User: The target is an invasion associated locus B family protein from Pelagibacterium, possibly a single domain of it: MVVAATAVFASSPAAFAATNLGTFDFWTAWTDTDNSGKICYVSSTPQTSEPGNVNRGDIHFIVTRRPTNPNEVATIVGYPIHETQANASASVDGRSYPMVTQGEAGWLASIEDESGFVGAMRAGATMVVRATSQRGTNTVDTYSLRGVTAALNKIAQECS

The starting binder is a nanobody: QVQLQESGGGLVQAGGSLRLSCTTSGFIVIFSTVSWFRQAPGEEREFVGAIRGIDGKTDYADSVKGRFTISRDNAKNTFYLQMNSLKTEDTAVYYCAKGFGKLGAYDPDSYDYWGQGTQVTVSS

Where does it sit?

Model: All structures and changes in binding here are computed, and none has been checked by experiment. Numbering runs sequentially along each chain, without an antibody scheme.

The binder covers a face of target strands and nearby loops. In CDR1, Phe31 rests on target Ile62, Ala74 and Ile76. In CDR2, Ile54 lies against target His60 and Ile62, and Arg52 forms a salt bridge with target Asp58. In CDR3, Phe100 meets target Gly78, Tyr79, Pro80 and Glu104. Framework residues Arg72 and Asn74 both engage target Asp32.

User: What does Ile30Asp do in CDR1?

Model: It scores below the start, which remains the working design. Ile30 only grazes target Asp32 and Thr64, and the mutant cannot be placed reliably. A new negative charge near Asp32 may be repelled.

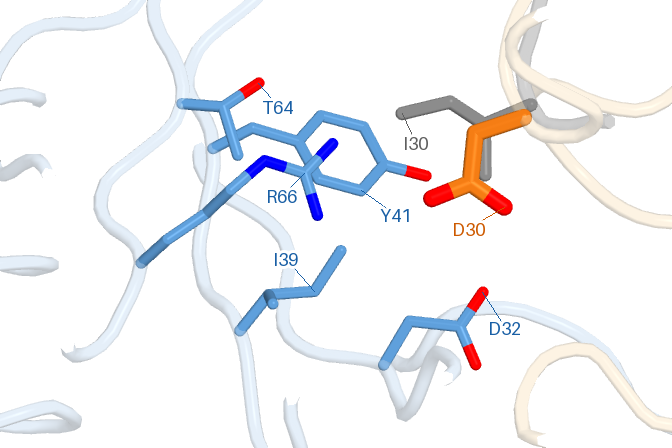
Ile30Asp near target Asp32, Tyr41 and Thr64, with the old side chain gray, the new one orange and target residues blue. Dashes in these pictures mark polar contacts in a single prediction; the text follows the consensus of the predictions, so the two can differ.

User: And Phe31Tyr, next door?

Model: The modelled interaction gets much stronger, and this becomes the working design. The ring stays on target Ile62, Ala74 and Ile76, now reaches Trp107 and adds a hydrogen bond to Glu72. Elsewhere, binder Ile54 gains target Ser43, while binder Lys102 loses its hydrogen bond to the backbone of target Arg56. Fuller coverage of the hydrophobic patch plausibly contributes to the gain.

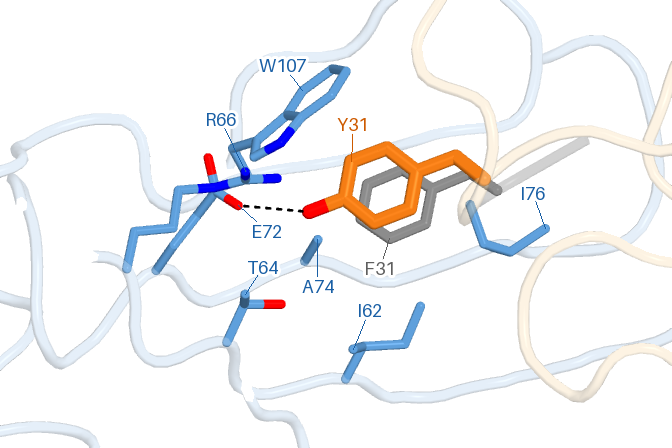
Phe31Tyr among target Ile62, Glu72, Ala74, Ile76 and Trp107.

User: How does Arg52Tyr fare in CDR2?

Model: It is inferior by the score, so arginine stays. The salt bridge to target Asp58 disappears, and tyrosine finds no lasting partner. Other contacts rearrange, with binder Leu103 picking up target Arg56, but they apparently cannot replace the charge pair.

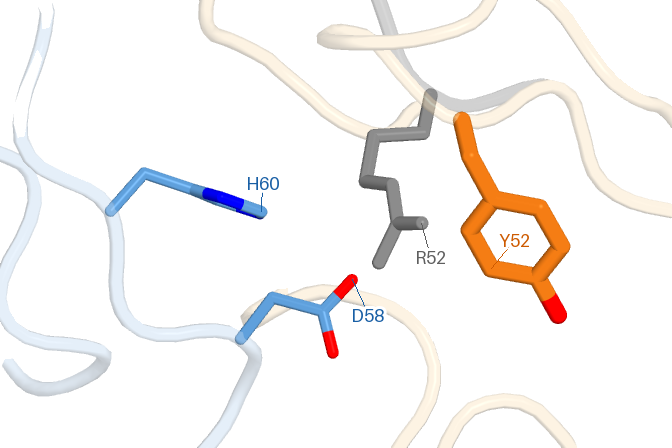
Arg52Tyr beside target Asp58 and His60.

User: What about Lys102Trp+Leu103His in CDR3?

Model: The pair is expected to hurt and is dropped. Lys102 touches target Gly57, whereas tryptophan lies against Asp58. Leu103 only brushes target Asp58, whereas histidine meets Arg56. Removing a positive charge near an aspartate could matter, but the two effects cannot be separated.

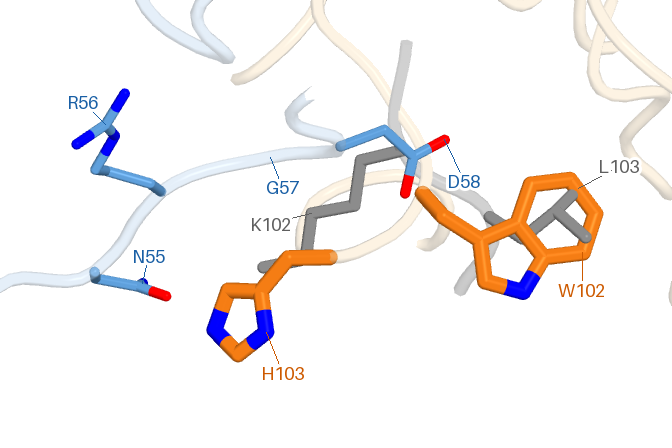
Lys102Trp+Leu103His along target Asn55 to Asp58, with the old binder laid onto the new pose.

User: What happens with Tyr31Asp+Leu103Ile?

Model: This mutant scores far below the working design. It has no dependable pose, so its contacts are unknown. The likelier culprit is aspartate, which replaces a ring on a hydrophobic patch with a negative charge near target Glu72. Leu103 has little contact to lose, though neither mutation is seen alone.

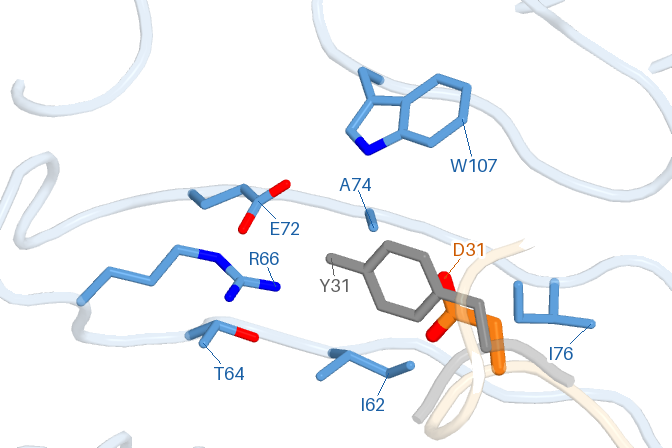
Tyr31Asp with target Ile62, Glu72, Ile76 and Trp107.

User: And Asp55Asn in CDR2?

Model: It is predicted to diminish binding, and aspartate is kept. Both side chains lean on target Trp30. The mutation removes a charge while roughly preserving shape, and the contacts do not explain the loss.

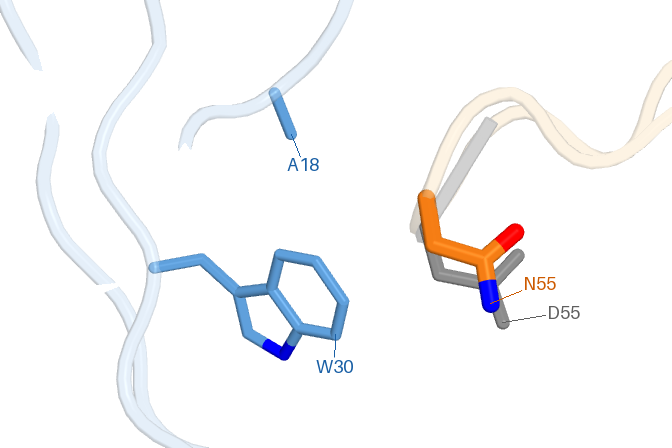
Asp55Asn next to target Ala18 and Trp30.

User: What does Gly53Trp do in the same loop?

Model: The modelled interaction gets much weaker. Gly53 makes only glancing contact with target Tyr41, and no trustworthy arrangement emerges for the mutant. There may be no room for an indole between binder Arg52 and Ile54, or the loop may need glycine's backbone freedom.

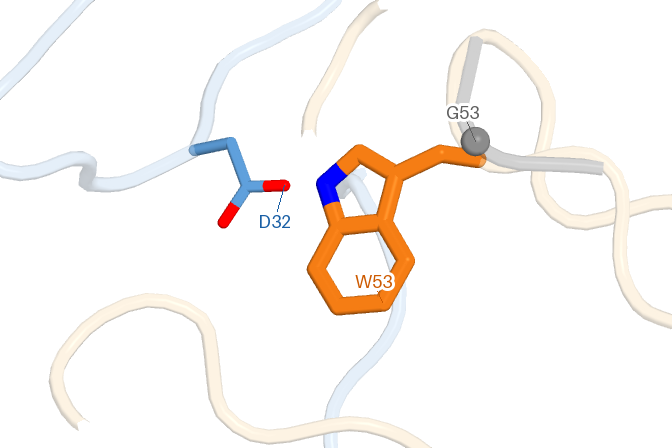
Gly53Trp near target Asp32, with the mutant laid onto the earlier design's pose.

User: How about Arg52Trp?

Model: It scores far below the working design. Arginine both lies against target Asp58 and pairs with its charge, while the tryptophan mutant has no well-defined position. As with tyrosine, a neutral ring cannot form that salt bridge, and the extra bulk may account for the larger penalty.

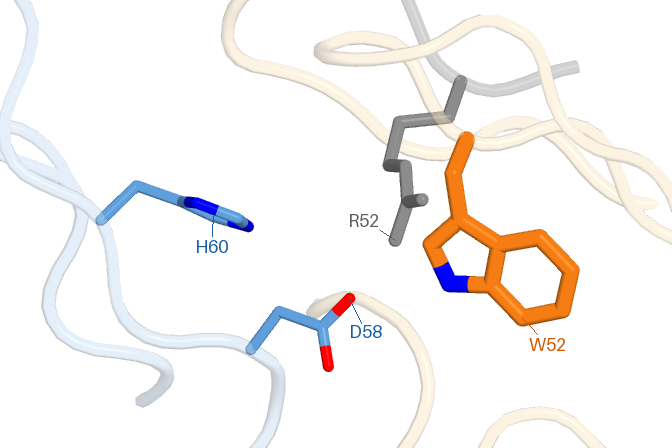
Arg52Trp with target Asp58 and His60.

User: And Ile54Glu?

Model: It is expected to hurt badly, so isoleucine stays. Ile54 nestles among target Tyr41, Ser43, His60 and Ile62. Glutamate keeps the backbone hydrogen bond to Tyr41 and adds hydrogen bonds to Ser43 and His60, but the packing goes and the binder shifts. The new bonds probably cannot repay the cost of losing nonpolar contact and partly burying a charge.

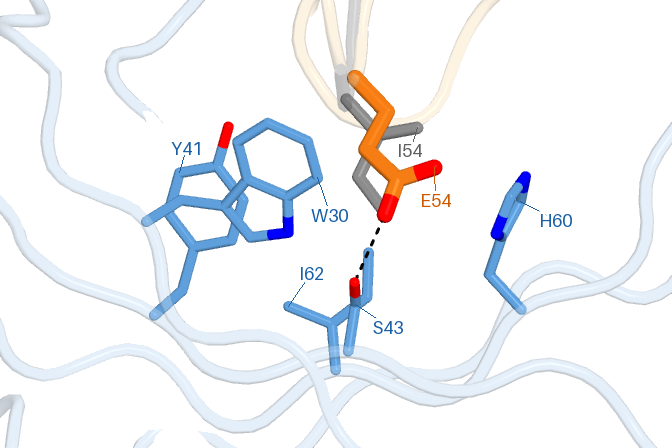
Ile54Glu amid target Tyr41, Ser43, His60 and Ile62.

User: What does Phe100Trp do in CDR3?

Model: It is predicted to boost binding and joins Tyr31 in the working design. Phenylalanine at this stage touches target Pro80 and Glu104. Tryptophan keeps only Glu104, while binder Ile30 gains target Ile39. The larger ring may adjust how the binder sits, but its own contacts do not explain the gain.

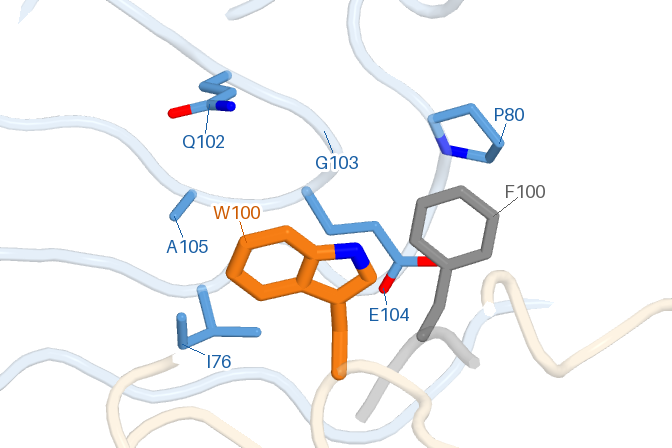
Phe100Trp near target Ile76, Pro80 and Glu104.

User: What about Ile30Leu+Trp100Lys?

Model: This mutant is far inferior by the score and is set aside. Leucine keeps target Tyr41 but loses Ile39, and lysine touches target Asn55 in place of Glu104. Binder Tyr31 also loses its hydrogen bond to target Glu72. Poorer packing in both loops is a possible cause, with neither mutation singled out.

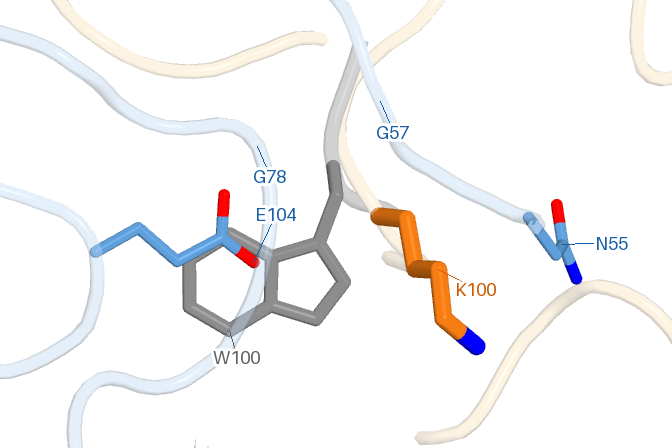
Trp100Lys near target Asn55 and Glu104, with the old binder laid onto the new pose.

User: How does Tyr31Ile compare?

Model: It scores about level with the working design, which keeps tyrosine. Isoleucine holds target Ile76 and Trp107 but gives up Ile62, Ala74 and the bond to Glu72. Binder Ile30 trades target Ile39 for Thr64, and binder Trp100 gains target Gln102. This suggests that neither the ring nor its hydrogen bond is essential. Reaching Trp107, as tyrosine and isoleucine do and the starting phenylalanine does not, may matter more.

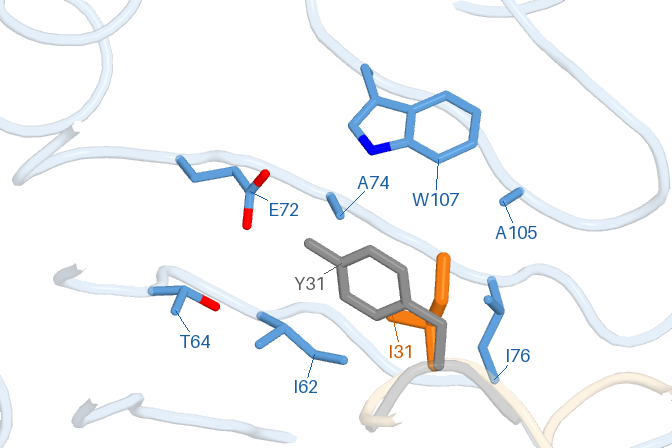
Tyr31Ile with target Ile62, Glu72, Ile76 and Trp107.

User: And Gly101Asn in CDR3?

Model: Predicted binding is essentially unchanged, so the working design stays as it is. Glycine has no consistent contact, while asparagine rests on target His60 and makes a backbone hydrogen bond to it. Binder Lys102 moves from target Gly57 to Asp58. Added contacts do not necessarily bring a net gain.

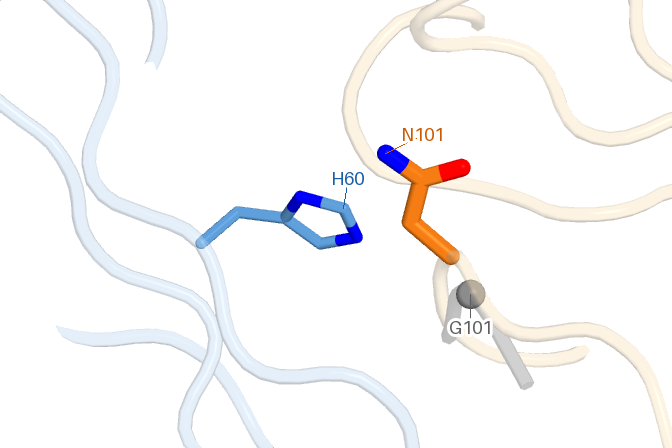
Gly101Asn beside target His60.

User: What happens with Trp100Ile?

Model: The modelled interaction gets weaker, and tryptophan is retained. Isoleucine touches target Arg56 instead of Glu104, and binder Ile30 loses target Ile39. Binder Gly101 gains a backbone hydrogen bond with target Asp58, and binder Ala75 meets target Asp34, but these seem not to compensate.

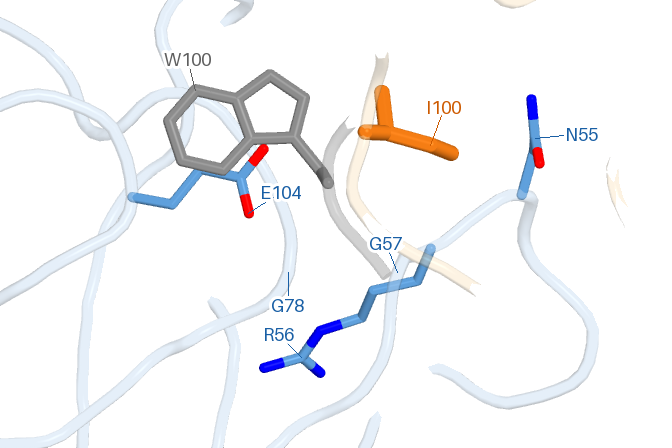
Trp100Ile near target Arg56 and Glu104, with the old binder laid onto the new pose.

User: What about Trp100Ile+Gly101Asn?

Model: The pair scores above the working design and replaces it. Where tryptophan touches only target Glu104, Ile100 also covers Gly78, Tyr79 and Pro80. Unlike glycine, Asn101 lies against target Ile76, and its backbone hydrogen-bonds to both Glu104 and the backbone of Asp58. Binder Ala75 gains a backbone pairing with target Thr33, while binder Ile30 loses target Ile39 and binder Tyr31 loses its bond to target Glu72.

Alone, the isoleucine is expected to hurt and the asparagine to change little, so the benefit belongs to the combination. Together they probably let CDR3 settle differently between the target loops.

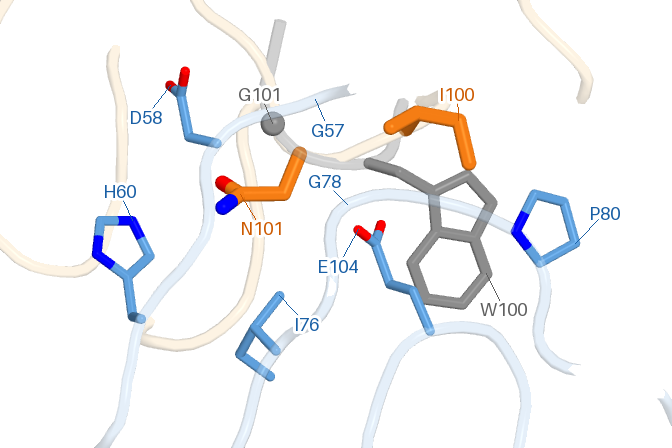
Trp100Ile+Gly101Asn among target Asp58, Ile76, Pro80 and Glu104, with the old binder laid onto the new pose.

User: Which design comes out best overall?

Model: The one carrying Phe31Tyr+Phe100Ile+Gly101Asn scores far above the start and has a confidently predicted interface. Its sequence is: QVQLQESGGGLVQAGGSLRLSCTTSGFIVIYSTVSWFRQAPGEEREFVGAIRGIDGKTDYADSVKGRFTISRDNAKNTFYLQMNSLKTEDTAVYYCAKGINKLGAYDPDSYDYWGQGTQVTVSS

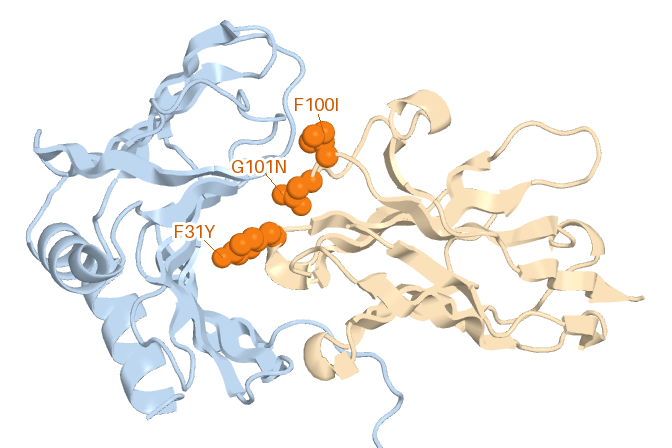
The whole final complex, with the target pale blue, the binder pale orange and the side chains that differ from the start as orange spheres.

User: What does this target want from a binder?

Model: On the target's strands, the predictions favor nonpolar packing. Binder position 31 does best with tyrosine or isoleucine reaching target Ile76 and Trp107, and position 54 with isoleucine against target His60 and Ile62. In the rest of CDR2, they favor a positive Arg52 opposite target Asp58, a small Gly53 and Asp55 over asparagine.

In CDR3, they favor Ile100 and Asn101 as a unit, combining packing around target Pro80 with backbone hydrogen bonds to target Asp58 and Glu104. With glycine at 101, tryptophan is preferred at 100. Framework Arg72, Asn74 and Ala75 also hold target Asp32 to Asp34 in the model, although no mutant tests them.

The predictions argue against acidic side chains at binder positions 30, 54 and probably 31, aromatic rings at 52, bulk at 53, and isoleucine at 100 without its neighboring asparagine.